The target was a bacterial OmpA-like domain-containing protein.

Target sequence: MQLASDVLFDFDKATLKPEALASLEKLATVIKGYPRAAITVEGHTDAKGNDVYNQSLSERRAQAVADWLAANAGVERGRLETRGWGRTRPAAPNAKPDGSDDQAGRAKNRRVEIVIHKGR

Starting minibinder: SKKAEDANIIAVLEKMVDYTQARLKEFKKSFKAKGMTIKQGKKELKKLKKQVLKDVKKKFGKLVSKKVINERLDVISNAIDDFGTAFFEAVANQ

Structure prediction before any mutation:
Amino acid sequence: MQLASDVLFDFDKATLKPEALASLEKLATVIKGYPRAAITVEGHTDAKGNDVYNQSLSERRAQAVADWLAANAGVERGRLETRGWGRTRPAAPNAKPDGSDDQAGRAKNRRVEIVIHKGR
Amino acid sequence: SKKAEDANIIAVLEKMVDYTQARLKEFKKSFKAKGMTIKQGKKELKKLKKQVLKDVKKKFGKLVSKKVINERLDVISNAIDDFGTAFFEAVANQ
Repeated sequence: MQLASDVLFDFDKATLKPEALASLEKLATVIKGYPRAAITVEGHTDAKGNDVYNQSLSERRAQAVADWLAANAGVERGRLETRGWGRTRPAAPNAKPDGSDDQAGRAKNRRVEIVIHKGR
Repeated sequence: SKKAEDANIIAVLEKMVDYTQARLKEFKKSFKAKGMTIKQGKKELKKLKKQVLKDVKKKFGKLVSKKVINERLDVISNAIDDFGTAFFEAVANQ
């Protein structure tokens, strides 16, 4: 399950904005269908900037979502893991074939992924 | 150490973000208060982008390396462009 970071956060911020609530409540509903599953929250950025900052931002964003789930959705912290991937795991091209900027692709890469481990 | 240096760079970059966000917030208020058209708003946002990039370089350019400030200015430029695309689409759909 993926959430667009632009819905959850202002640019380069890891504080959940008020507009994020609707998306977070939908996520919580999905997770409640798997009350024993381990949950991995993964943060991703687009390719702009540098690896150090993008790694830090992606980690902090994943943690913010996990903290919200623990505080507001009844998800036990022992079920939650977080991981930041910075800009190393794109879901879409950051640039067009001619090398020009792909604004839509970069928007798709700015995301939080939720992995529900149903096994066991 | 590397860990302390990275934390300092991140702290400086976060101040650049705070500054930029404050200026974009002011733009949103000004757009509404002045009853700007989308065309007027795009022109004003272009002016604001140039001013923000200049100010960020002046305020923060000596606190990090030349490579870091140049990378950050590119990030901020793209973020303001991304803001404009989303903001004016929302205005057009009202």

All structures and binding changes described here were computed, not measured.

The first candidate made the swap Thr20→Ile in the binder's helix 1, and the prediction was no real difference. Threonine and isoleucine both rested against the target's Phe11, so a greasier side chain seemed to add little there. The starting sequence remained the working design.

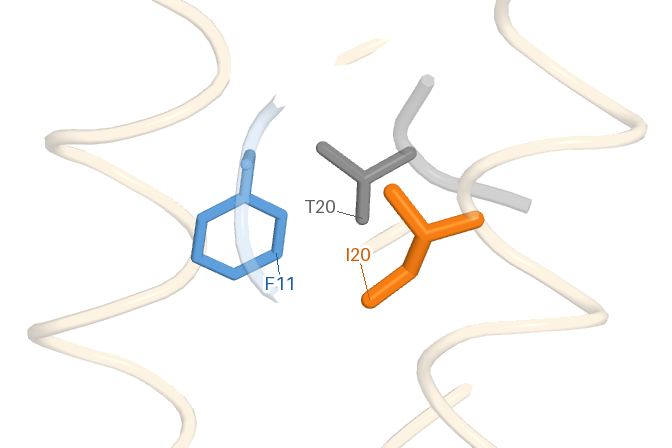
Thr20→Ile beside Phe11, with the old side chain in gray, the new one in orange and the target in blue. The close-ups each come from a single predicted structure, whose polar contacts are dashed; a bond that most other predictions lack is treated as absent in the text.

Next came Asp18→Tyr, also in helix 1. Predicted outcome: a loss of affinity. Aspartate had formed a salt bridge with the target's Lys13, which a bulky, uncharged tyrosine cannot reproduce. This candidate could not be placed reliably on the target, however, so the cause was uncertain. Asp18 stayed.

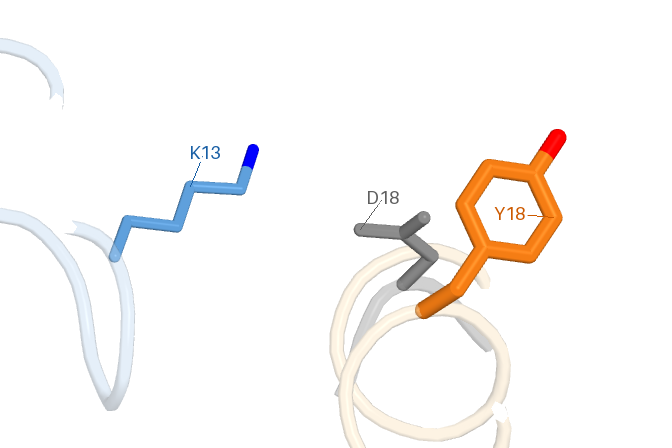
Asp18→Tyr, with the target's Lys13.

Consider Val17→Leu, which worsened modelled binding. This helix 1 valine sat against the target's Phe11, Asp12 and Lys13. The longer leucine may have been too large for the spot, though no dependable bound structure emerged to show it. Valine was kept.

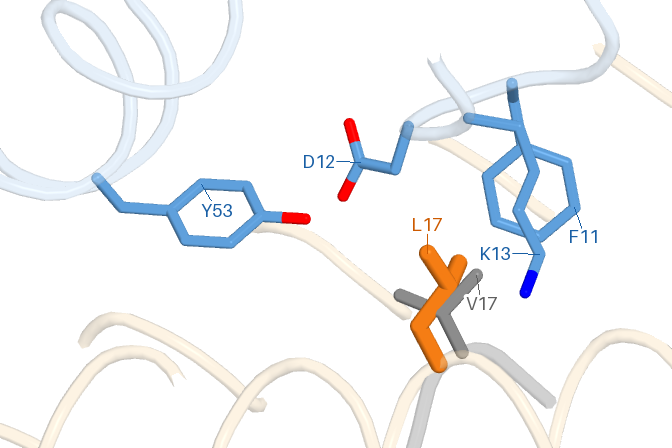
Val17→Leu among target residues Phe11, Asp12, Lys13 and Tyr53.

For Glu71→His, in the binder's helix 3, the computed call was far worse. Glutamate had only grazed Gly49 and Asn50 in a target loop, and the histidine version had no trustworthy placement. Such light contacts did not explain so large a drop, and the swap was discarded.

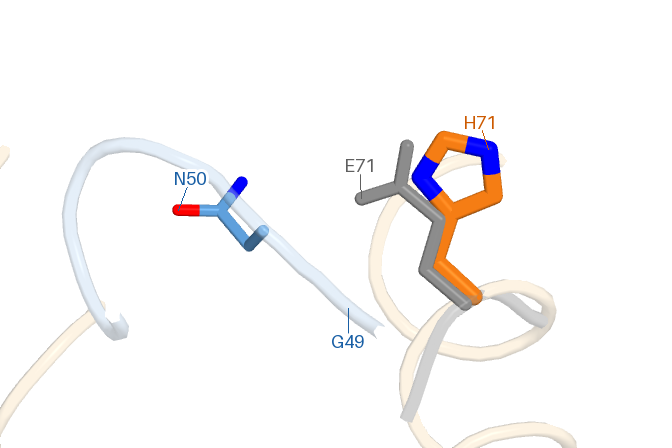
Glu71→His near the target's Gly49 and Asn50.

Another candidate carried Glu71→Tyr. Predicted outcome: a large loss of affinity. Again the complex could not be modelled with confidence. Histidine and tyrosine both replace a flexible acid with a rigid ring, so shape or lost charge could have mattered beside this loop. Glu71 remained.

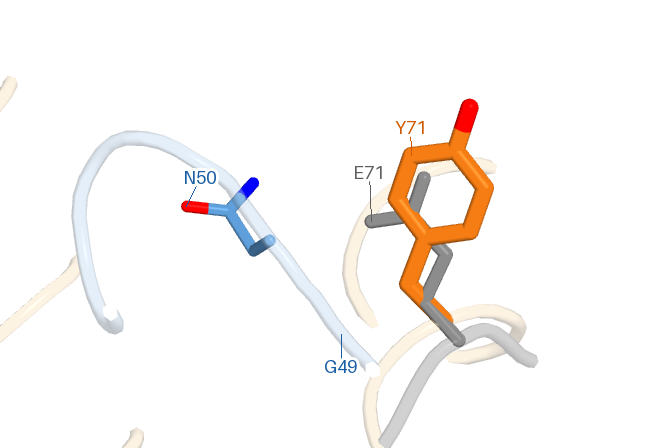
Glu71→Tyr near the target's Gly49 and Asn50.

Take Ala79→Arg in helix 3, which greatly improved predicted binding. Alanine had touched only the target's Phe11. Arginine lay against both Phe11 and Asp12 and formed salt bridges with Asp12 and Asp46. Pairing with those acids apparently outweighed any repulsion from the target's nearby Arg106 and Arg110. Elsewhere, binder Leu24 reached Phe11 and binder Glu71 settled against Asn50, while binder Asp74 lost its salt bridge to Lys48. This became the working design.

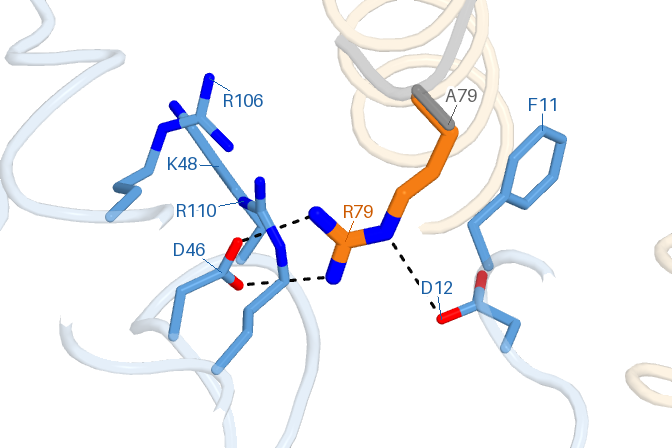
Ala79→Arg with target residues Phe11, Asp12, Asp46, Lys48, Arg106 and Arg110.

For Asp74→Gln, on the same helix, the prediction was about the same binding. In the working design, the aspartate now only brushed the target's Lys48, and glutamine found no lasting contact. There was probably little to lose, and the swap was not kept.

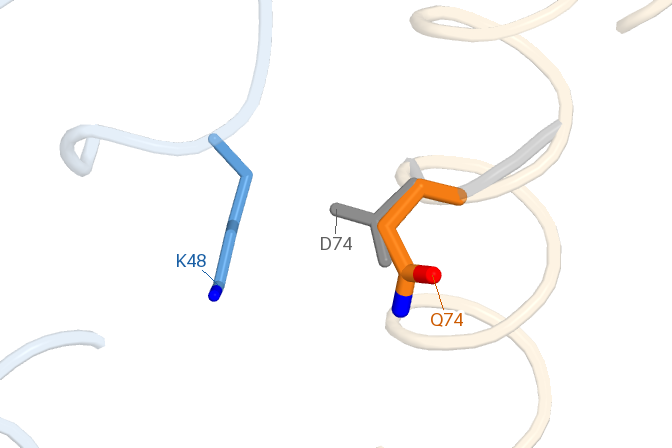
Asp74→Gln, with the target's Lys48.

Then came Leu13→Glu/Glu14→Gln in helix 1. Expected outcome: essentially unchanged affinity. Glu13 kept leucine's contact with the target's Tyr53 and added a hydrogen bond to Asn50. Gln14 still hydrogen-bonded to Tyr53, but met the target's Arg60 with a hydrogen bond in place of a salt bridge. Gains and losses may have cancelled, and the working design stood.

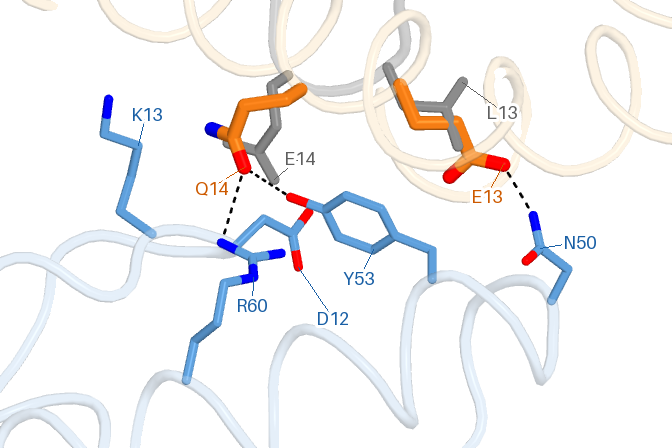
Leu13→Glu/Glu14→Gln with target residues Asp12, Lys13, Asn50, Tyr53 and Arg60.

Consider Leu13→Gly/Asn78→Ser, which improved modelled binding. In helix 1, glycine gave up most of leucine's contact with the target's Tyr53. In helix 3, serine stayed against the target's Lys48, as asparagine had, and added a hydrogen bond to it. Binder Asp74 regained its salt bridge to Lys48, and binder Ile10 shifted from Tyr53 to Ser56. Smaller side chains may have let the helices sit differently, but neither swap was tried alone, so neither could take the credit. Both were carried forward.

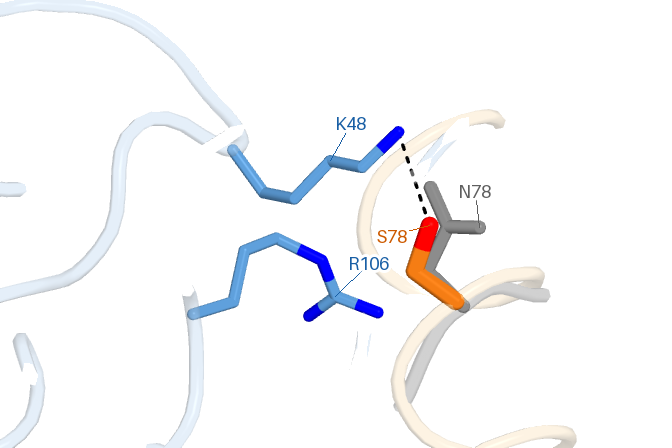
Asn78→Ser with the target's Lys48 and Arg106.

On Val75→Ala, in helix 3, the computed verdict was better. Both side chains leaned on the target's Lys48. Binder Glu71 traded a hydrogen bond to Asn50 for close packing, and binder Ser78 lost its hydrogen bond to Lys48. These contacts did not clearly explain the gain, though alanine may have left the target's loop more room. Ala75 joined the working design.

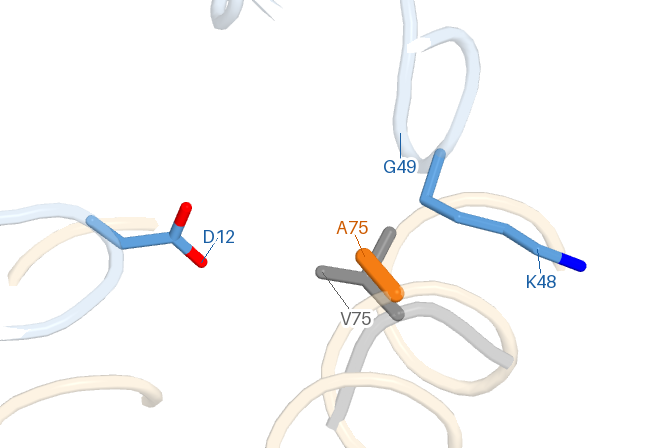
Val75→Ala with target residues Asp12, Lys48 and Gly49.

The next candidate was Arg72→Met in helix 3. Predicted outcome: no appreciable change in affinity. Arginine had formed a salt bridge with the target's Asp12 and lain against Tyr53, whereas methionine only skimmed Tyr53. The bridge seemed dispensable, perhaps because binder Arg79 also paired with Asp12. The working design kept Arg72.

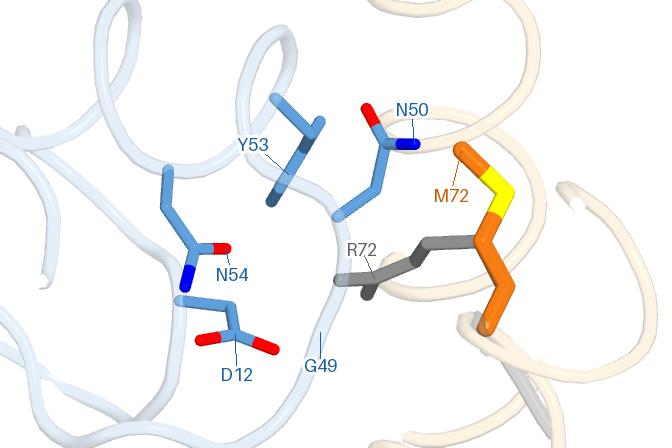
Arg72→Met with target residues Asp12, Gly49, Asn50, Tyr53 and Asn54.

Take Asp18→His in helix 1, which left predicted binding about where it was. The salt bridge to the target's Lys13 disappeared, and histidine made no consistent contact in its place. Losing that bridge was therefore unlikely to be the whole story for tyrosine, although that swap was made in an earlier working design. Asp18 was retained.

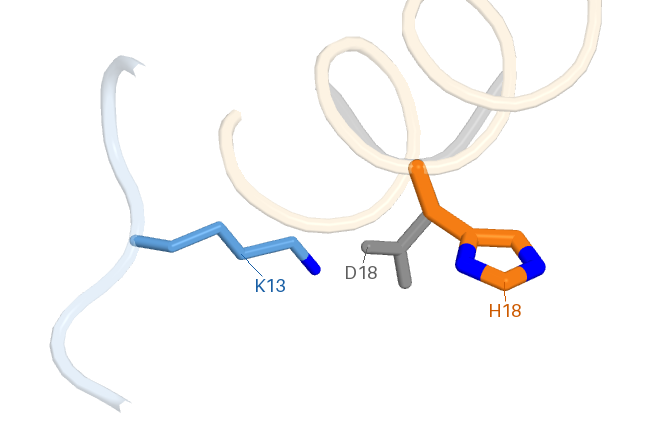
Asp18→His, with the target's Lys13.

For Arg79→Met in helix 3, the prediction was weaker binding. Methionine still touched the target's Phe11 but could not form the salt bridges to Asp12 and Asp46. Binder Asp82 and Phe83 came into contact with Phe11, while Thr20 lost touch with it and Gln21 lost its hydrogen bond to that residue's backbone. A long side chain without the charge appeared insufficient, and Arg79 stayed.

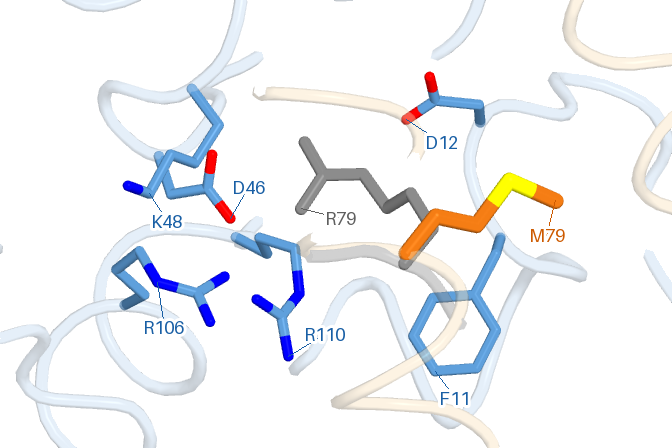
Arg79→Met with target residues Phe11, Asp12, Asp46, Lys48, Arg106 and Arg110.

Another helix 3 candidate combined Arg72→Ser/Arg79→Ser. Expected outcome: lower affinity. Ser72 made only glancing contact with the target's Asn50, and Ser79 kept only Phe11, leaving neither position paired with the target's acids. The single swaps suggested position 79 as the likelier cause, but this candidate could not separate the two. Both arginines were kept.

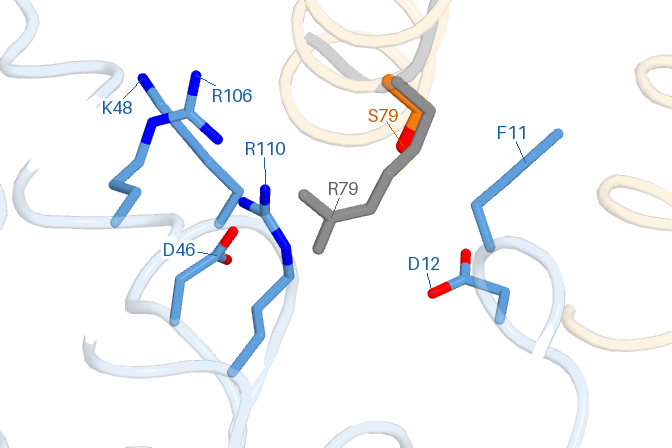
Arg79→Ser with target residues Phe11, Asp12, Asp46, Lys48, Arg106 and Arg110.

Consider Ile9→Leu/Val68→Gln, which made little difference to modelled binding. In helix 1, leucine preserved isoleucine's contact with the target's Val52 and also reached Asn50. In helix 3, glutamine hardly met Asn50, just like valine. Binder Glu71 and Arg72 gained hydrogen bonds to Asn50 with no evident benefit, and neither swap was adopted.

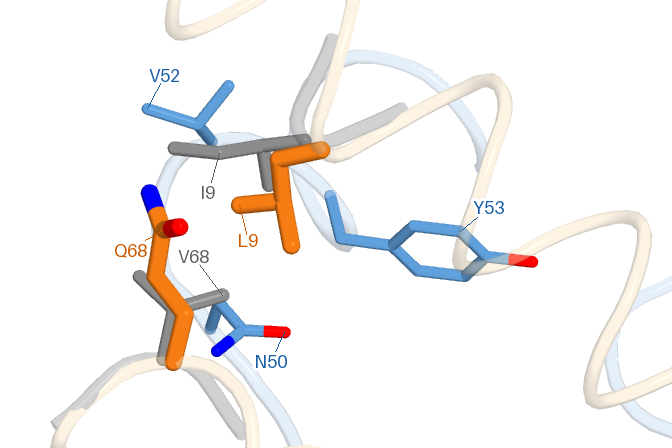
Ile9→Leu/Val68→Gln with target residues Asn50, Val52 and Tyr53.

For Arg72→Glu in helix 3, the computed call was no real difference. Glutamate gave up arginine's contacts with the target's Asp12 and Tyr53, instead resting against Asn50 and hydrogen-bonding to its backbone. Binder Arg79 added a hydrogen bond to the backbone of Lys48. Position 72 seemed to tolerate even a reversed charge, and the working design was unchanged.

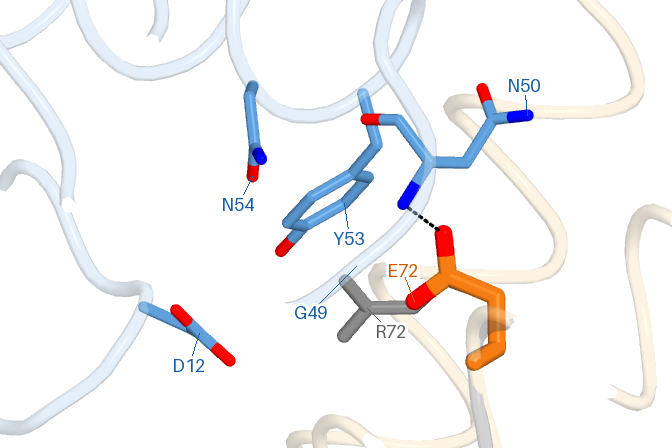
Arg72→Glu with target residues Asp12, Gly49, Asn50, Tyr53 and Asn54.

The best design overall carried Leu13→Gly/Val75→Ala/Asn78→Ser/Ala79→Arg. It was predicted to bind far better than the start, with a confidently modelled interface.

Final sequence: SKKAEDANIIAVGEKMVDYTQARLKEFKKSFKAKGMTIKQGKKELKKLKKQVLKDVKKKFGKLVSKKVINERLDAISSRIDDFGTAFFEAVANQ

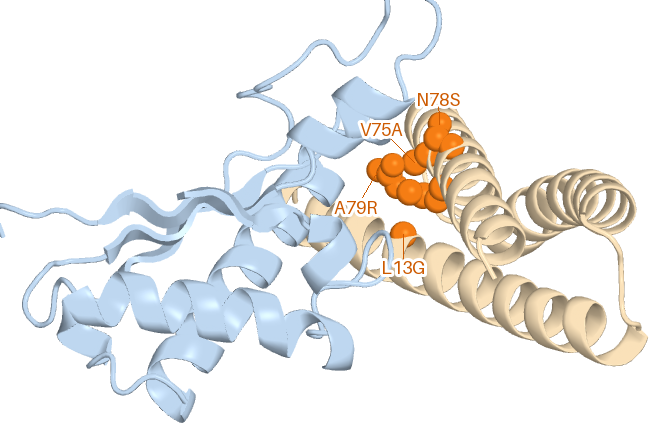
The whole final complex, with the target in pale blue, the binder in pale orange and the side chains that differ from the start as orange spheres.

Above all, the predictions favored arginine at binder position 79, where a long, positive side chain could lie against the target's Phe11 and pair with Asp12 and Asp46. Nearby they favored small residues facing the target's Lys48: alanine at 75 and, less certainly, serine at 78, which was tried only alongside glycine at 13.

In the rest of the modelled interface, binder Val17, Thr20, Gln21 and Leu24 gathered around the target's Phe11, while binder Asp6, Ile9 and Ile10 covered Val52. Binder acids met the target's positive charges, including Glu14 with Arg60 and Asp82 with Arg106 and Arg110, though neither pairing was tested in isolation. The salt bridges from binder positions 18 and 72 appeared optional in the final design.

The swaps to avoid, by these predictions, were histidine or tyrosine at binder position 71, leucine at 17, tyrosine at 18, and uncharged replacements for Arg79. Extra hydrogen bonds to the target's Asn50 brought no computed gain, whereas reaching its Asp12 and Asp46 while staying against Phe11 came with the largest.